The target is bacteriochlorophyll 4-vinyl reductase from a Gemmatimonadota bacterium, possibly just one domain of it. Its site is mostly helical, mixing hydrophobic and aromatic side chains with several arginines. Nothing here comes from an assay: every structure and every effect on binding is a model's prediction.

Target sequence: MGATLAPPRTEPAARIGPNAVIQLVAAMQARWGERFAESLLAEATEYTPDTLPEAMIDEGEARALAHLLLDRVGAAAALPVLRDAGHRTADYLLANRIPPPAQWVIRLLPRRLGLRLLLAAITRHAWTFAGSGRFVVRWVGTWPALVFEGCTMCRGLHGDRPMCDYYAGTFERLLAVLISPAASVVEVECQALGAATCRFRLDGMS

Starting minibinder, 71 residues: GPTPAQRAEYRAQNRRYREQFPVPEEPVVRELRAYLEALLADPGVSGERRRQAQEIYDFFKDPDNVDFFYF

In silico complex, binder last:
């Protein structure tokens, strides 16, 4: 018996906030009705609409549901629904998690400083959505790029277009409410296409 | 809302994440404080703008507010 290699260091059990499941279910219900959403939820997870989690969940549950939707209806139909789930997630965060005084401060500042504060807060709280992946903001001068290494939602996907609209939707709604009503977020590199990271560009910031 | 045990676990999860994925320093709070101090010292700033600047400046005196944004 040869020497046994120590197991590689693994990341902690990767738990994320439940919005990735809750809001995707809501977005699917709005698009295809309650029976459709219940059926996919039951196939991908142990949850039902009546037992949706209120605490941190295994990231794999959110990933499984998102991947099942993509497989069942195709990317063209699924990606807008994933983006809507992101919008719903941002609205939940604004109503329930981001202190109103912090929102007020971000909105009162010149946009450049407010943007830096918002992106700092998103990074400070990345543990809630990134799970086993790494989220960072990289600055080239005043131009931010949002970078997700080991992207939690698209891991294991292989496709012909960027797949991380859930995150893009969440980021763009936060930006639109707090910084610039014209804001949108576009994923310009995606690991599902073979890129090293998922990378998001912010548009409409002027 | 979360129980005290859940809050402790969430803090632990956050700490583990930040240790696993160190975040580059972002000095935005310090730079913002300097900006506001200069604005508050400027006699040309309107009364309304001065009041808003003072409110934001005071907001960042609370360590919990700094912690929400700063790394």
């Amino acid at each position: 018996m040869g020497a046994t290699l120590a197991p590689p260091r693994t990341e902690p059990a990767a738990r994320i906030g439940p919005n990735a499941v809750i809001q995707l279910v809501a977005a699917m219900q709005a698009r295809w009705g309650e029976r459709f959403a219940e059926s996919l939820l039951a196939e991908a997870t142990e949850y039902t609409p009546d037992t949706l989690p209120e605490a941190m969940i295994d990231e794999g549950e959110a990933r499984a549901l998102a991947h099942l939707l993509l497989d069942r209806v195709g990317a063209a139909a699924a990606l807008p629904v994933l983006r809507d789930a992101g919008h719903r997630t941002a609205d939940y965060l604004l109503a329930n998690r981001i202190p109103p005084p912090a929102q007020w401060v971000i909105r009162l500042l010149p946009r450049r400083l407010g943007l830096r504060l918002l992106l700092a807060a998103i990074t400070r709280h990345a543990w809630t959505f990134a799970g086993s992946g790494r989220f960072v903001v990289r600055w080239v001068g005043t131009w931010p790029a949002l970078v997700f290494e080991g992207c939690t939602m698209c891991r294991g996907l292989h496709g012909d277009r960027p797949m991380c609209d859930y995150y893009a939707g969440t980021f763009e709604r936060l930006l639109a409410v707090l910084i610039s009503p014209a804001a949108s977020v576009v994923e310009v590199e995606c690991q599902a296409l073979g890129a090293a990271t998922c990378r998001f560009r912010l548009d409409g910031m002027s | 809302g979360p129980t005290p045990a859940q809050r402790a676990e969430y803090r632990a999860q956050n700490r583990r994440y930040r240790e696993q994925f160190p975040v580059p320093e972002e000095p935005v709070v310090r730079e913002l404080r300097a900006y506001l101090e200069a604005l508050l010292a400027d006699p040309g700033v309107s009364g309304e703008r001065r009041r808003q600047a003072q409110e934001i400046y005071d907001f960042f005196k609370d360590p919990d507010n700094v912690d929400f944004f700063y790394f």

The binder's first helix lays Y10, Q13, N14 and Y17 against the target's W127. Its E26 and E31 form salt bridges with target R116, while F59, F60 and the tail residues F68 and F69 cover a hydrophobic patch around target A102, V105 and L117. Each design is compared with the parent, the best binder so far. Mutations always refer to the binder.

Y70P comes out far behind in the prediction. The tail tyrosine only grazes target R124, and the proline rests on target R97 instead. The binder shifts, separating its F59 from target V105 and its F60 from target L117. Proline restricts the backbone, which may explain how a residue with so little contact moves the rest.

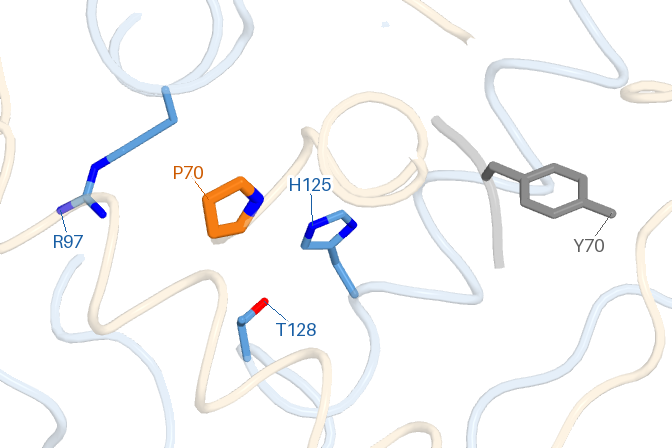
Y70P near target R97, H125 and T128, with the old binder laid onto the new pose; the old side chain is gray, the new one orange and target residues blue. Throughout, dashed lines are the polar contacts of just the one model drawn; the text goes by what most predictions agree on, which may be fewer bonds.

D67Q+F69L is far less likely to bind, by the model. In the parent, D67 forms a salt bridge with target R124, and F69 lies against target A102, I106, L117 and A121. With the charge and the ring both removed, the model cannot place the binder reliably, so neither loss can be singled out.

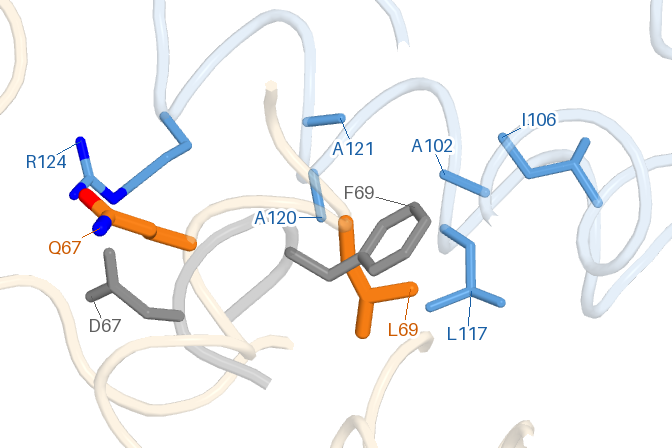
D67Q+F69L laid onto the parent's pose, with target A102, I106, L117, A121 and R124.

E26Q+F60Q is predicted to destabilize the complex greatly. Neutral Q26 gives up the salt bridge to target R116, and polar Q60 keeps no consistent contact where phenylalanine covered target V105 and L117. The binder moves, and its Y10 and Y17 lose some packing too.

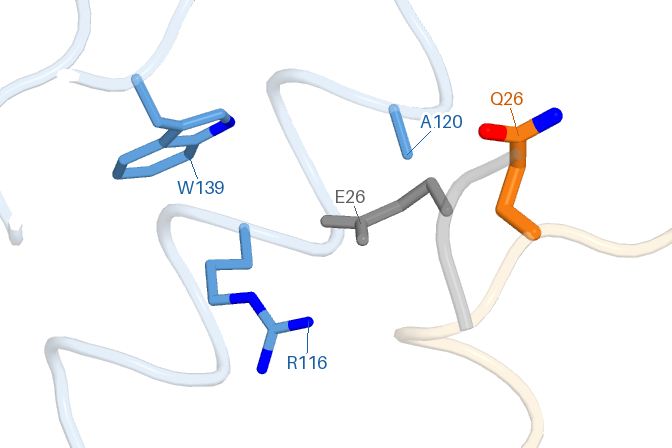
E26Q with target R116, A120 and W139.

E26M+E55Q also falls far behind in the prediction. Methionine trades the R116 salt bridge for packing on target A120 and R124, while Q55 nearly loses contact with target W104. Binder Y10 and N14 leave target W127 as the pose changes. Both designs that neutralize E26 fare poorly, suggesting that its charge helps, though each carries a second mutation.

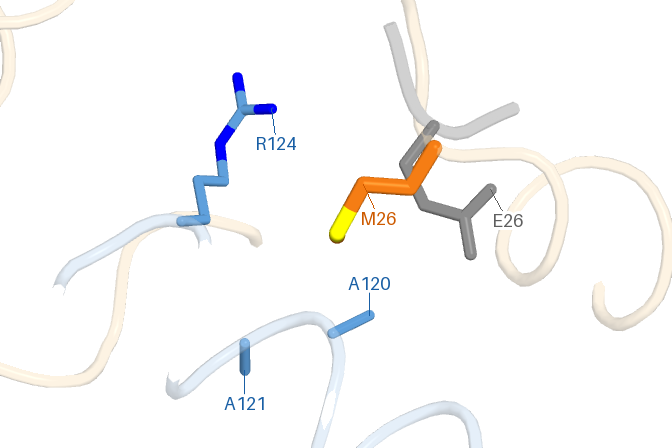
E26M with target A120, A121 and R124, the old binder laid onto the new pose.

Q6M+Q20H is predicted to destabilize the complex. These first-helix positions make little contact before or after: M6 brushes target R97, and H20 brushes target E11. The cost may be indirect, since the binder's Y17, F21 and F60 each lose a packing partner.

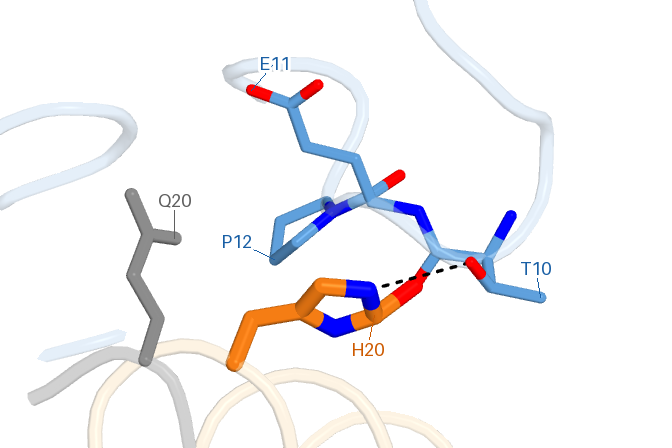
Q20H with target T10, E11 and P12.

E31Q+F71D comes out behind in the prediction. Q31 loses the salt bridge to target R116, while D71 forms one with target R124 in place of phenylalanine's packing on T123 and R124. The new charge pair apparently does not repay the combined losses, which include binder Y17's hydrogen bond to target G133.

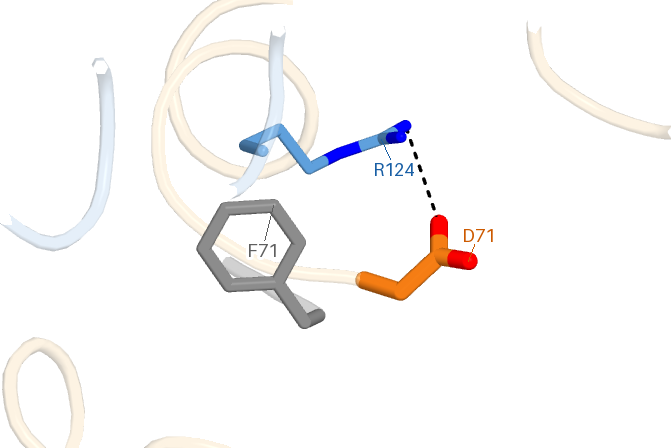
F71D with target R124, the old binder laid onto the new pose.

Q20R+Y70P is more likely to bind, by the model, and becomes the parent. R20 only skims target S132, where glutamine had no stable contact, and P70 now sits on target T128. The binder settles differently: its L32 reaches target L117, its Q52 meets target P101, and its F71 moves to target F129 and T170. Binder R18 also leaves target R124, presumably easing repulsion. Because Y70P alone fares so poorly, Q20R matters in this pairing, though its scant contact does not explain why.

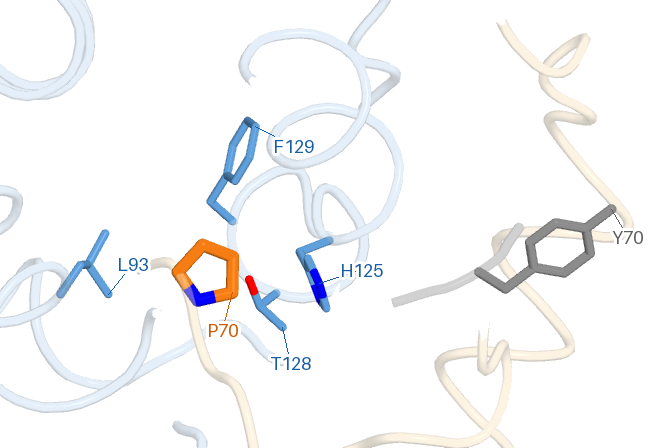
Y70P with target L93, H125, T128 and F129, the old binder laid onto the new pose.

With N14F+P70H, the model finds binding much less likely. F14 keeps asparagine's contact with target W127 and adds R124, while H70 swaps packing on target T128 for a backbone hydrogen bond to R124. The pose slips, and the binder's Q52 and I56 leave target P101. Added local contacts seem a poor exchange for the parent's overall fit.

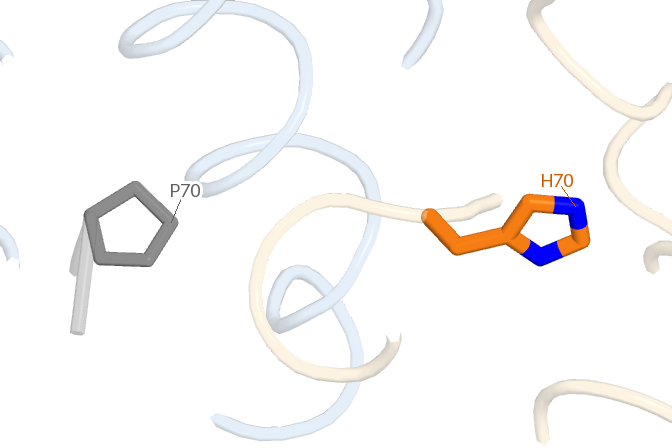
P70H, with the old binder laid onto the new pose and no target residue near enough to draw.

F71I is predicted to destabilize the complex severely. The terminal phenylalanine lies against target F129 and T170, its backbone hydrogen-bonded to that of target N19. Isoleucine ends up elsewhere, by target P18, M56 and W127, and the binder shifts. Its short side chain, branched next to the backbone, may fit the ring's place badly.

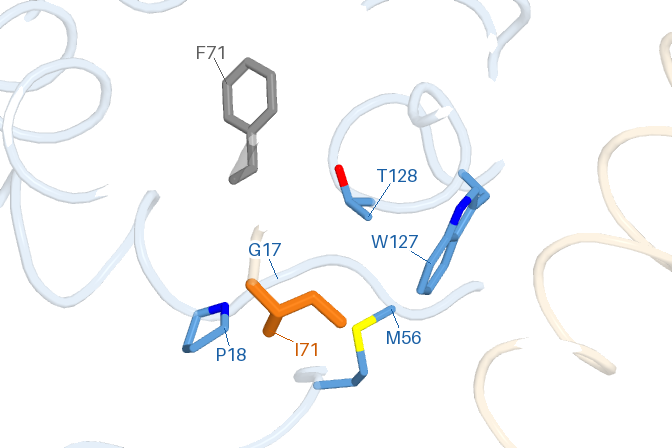
F71I with target G17, P18, M56, W127 and T128, the old binder laid onto the new pose.

V23T+N65S comes out ahead in the prediction and is carried forward. Threonine, similar in shape to valine, keeps the packing on target T123. S65 grazes target R124 as asparagine did, and now W127 too. These small differences in two loops do not explain the gain.

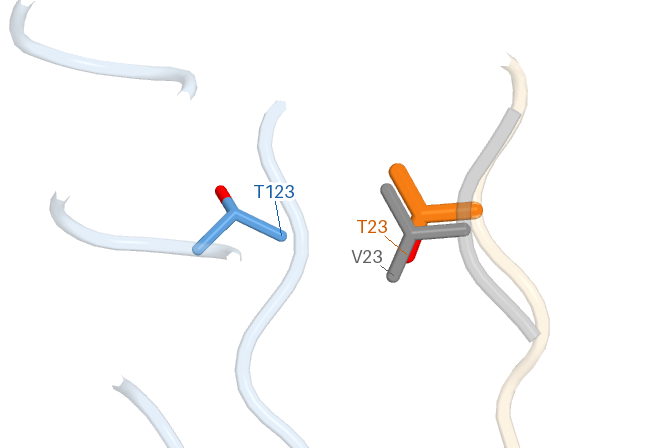
V23T with target T123.

F60L makes binding less likely, by the model. In this parent, F60 reaches from the third helix across target A102, I106, L117 and A121. Leucine retains only L117, and binder I56 loses target V105. Reduced coverage is a possible cause, though contacts alone cannot establish it.

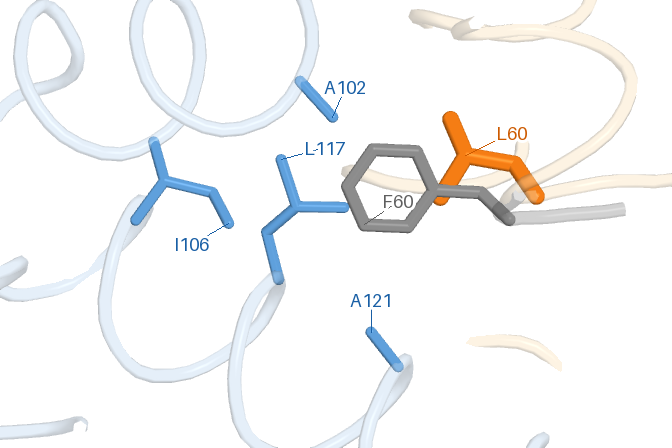
F60L with target A102, I106, L117 and A121.

F59N+F69L trails the parent in the prediction. F59 packs against target I98, P99, A102, A121 and H125, and F69 against target L93, I98, I122, H125 and L174. Asparagine instead hydrogen-bonds to target R124, and leucine packs only on target W127. Together they uncover much hydrophobic surface, probably more than the polar contact can offset.

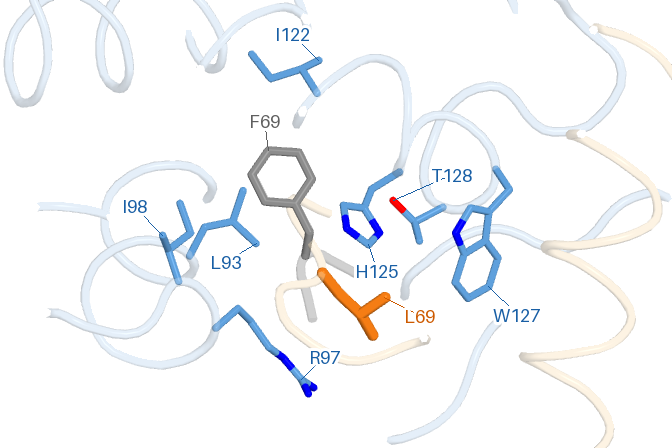
F69L with target L93, R97, I98, I122, H125, W127 and T128.

F60N comes out about level in the prediction, and the parent stays. Asparagine holds none of the ring's contacts, although binder F59 picks up target R124 and binder F71 picks up target T89. These may compensate, but the contacts do not really explain why asparagine is tolerated when leucine is not. Hydrophobic coverage is therefore no simple rule at position 60.

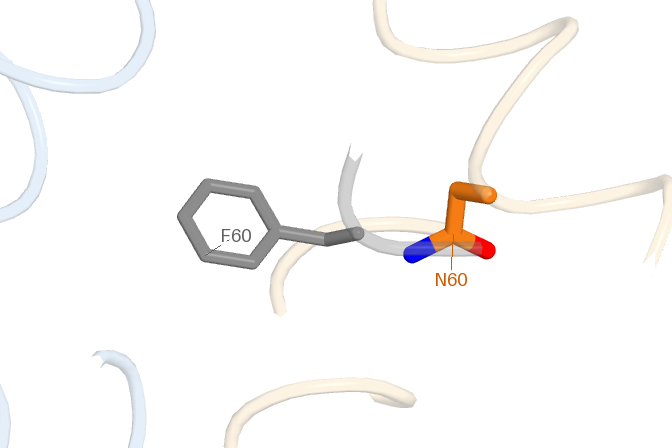
F60N, with the old binder laid onto the new pose and no target residue near enough to draw.

K61I is predicted to stabilize the complex, giving a new parent. Lysine barely reaches target R124, whereas I61 forms a hydrogen bond to it through the backbone. Isoleucine's side chain cannot make such a bond, so the benefit may come from backbone placement or from removing a positive charge near an arginine.

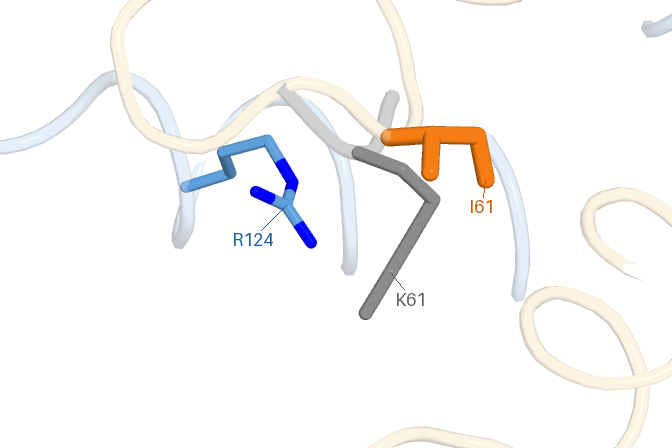
K61I with target R124.

I61A+P70Y leaves predicted binding essentially unchanged and is not kept. A61 loses the bond to target R124. Y70 loses proline's backbone bond to target N19 but keeps its packing on R97 and adds T128. Unless the effects cancel, neither isoleucine nor proline is essential by now. Alanine is also uncharged, which fits the charge explanation at position 61.

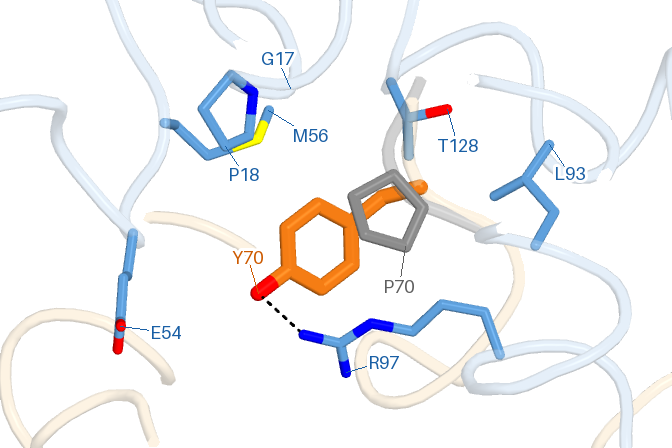
P70Y with target G17, P18, E54, M56, L93, R97 and T128.

N14E+F71L ties with the parent in the prediction and is set aside. E14 lies on target W127 just as asparagine does. F71 now sits among target T89, F129, Y166, Y167, T170 and F171; leucine keeps T89, F129 and T170 and adds L93. Unlike the earlier isoleucine, it stays in the pocket, perhaps because it branches farther from the backbone, although the parents differ.

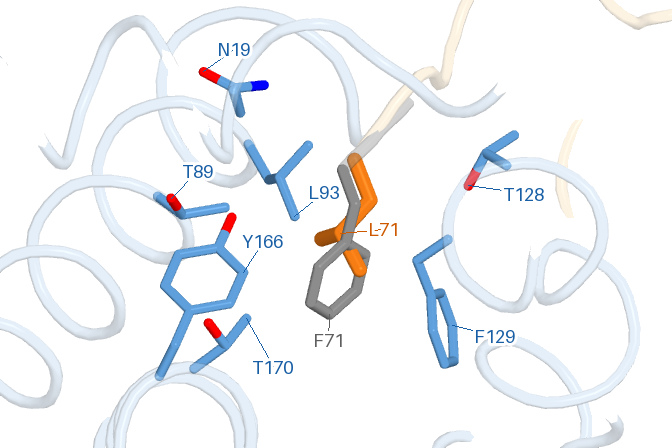
F71L with target N19, T89, L93, T128, F129, Y166 and T170.

F21Q+F68Y is about as likely to bind as the parent, by the model, so the parent stands. Q21 preserves the packing on target R134 and adds a hydrogen bond, and Y68 rests on target P99 as phenylalanine did. Both positions seem to accept more polar side chains that keep their partners.

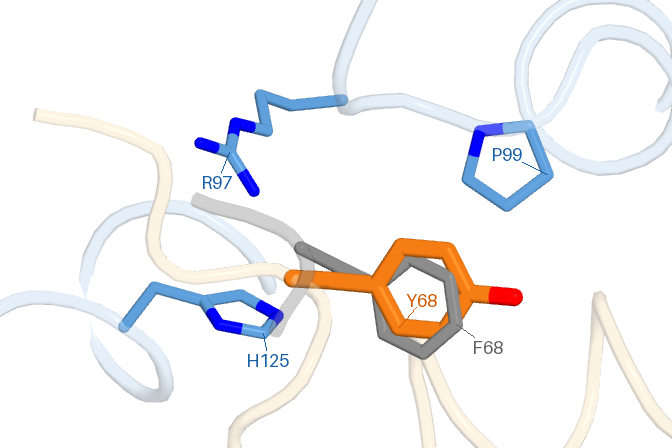
F68Y with target R97, P99 and H125.

The best design carries Q20R+V23T+K61I+N65S+Y70P. It comes out far ahead of the start in the prediction, with a confidently modelled interface.

Final sequence: GPTPAQRAEYRAQNRRYRERFPTPEEPVVRELRAYLEALLADPGVSGERRRQAQEIYDFFIDPDSVDFFPF

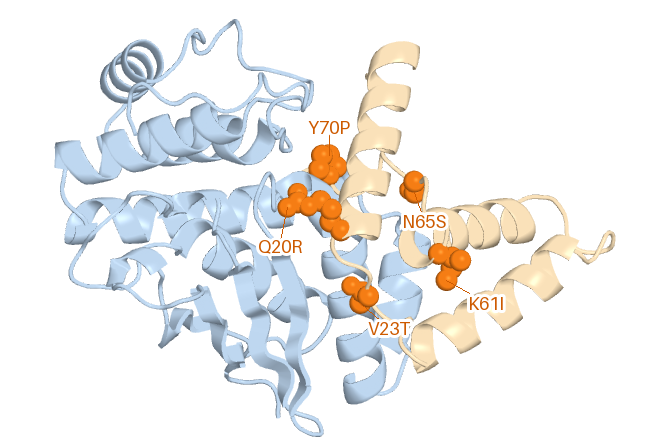
The final complex, with the target pale blue, the binder pale orange and the side chains that differ from the start as orange spheres.

The predictions favor a binder whose third helix and tail fill the target's hydrophobic surface. That means phenylalanines at binder positions 59 and 69, around target I98 and H125, and phenylalanine or possibly leucine at 71, against target F129 and T170. F60 covers target I106 and L117, though asparagine is tolerated there. Binder Y10 and Y17 hold target W127 throughout the parents' interfaces at start and finish, but are not themselves tested.

Near the target's arginines, the predictions lean toward an acidic residue at binder position 26, facing R116, and an uncharged one at 61, beside R124. Positions 21 and 68 appear to allow more polarity. The changes to avoid are isoleucine at 71, leucine at 60, and shrinking 59 and 69 together. Proline at 70 is favored only in context, here with R20, because a change in this tail can reposition the whole binder.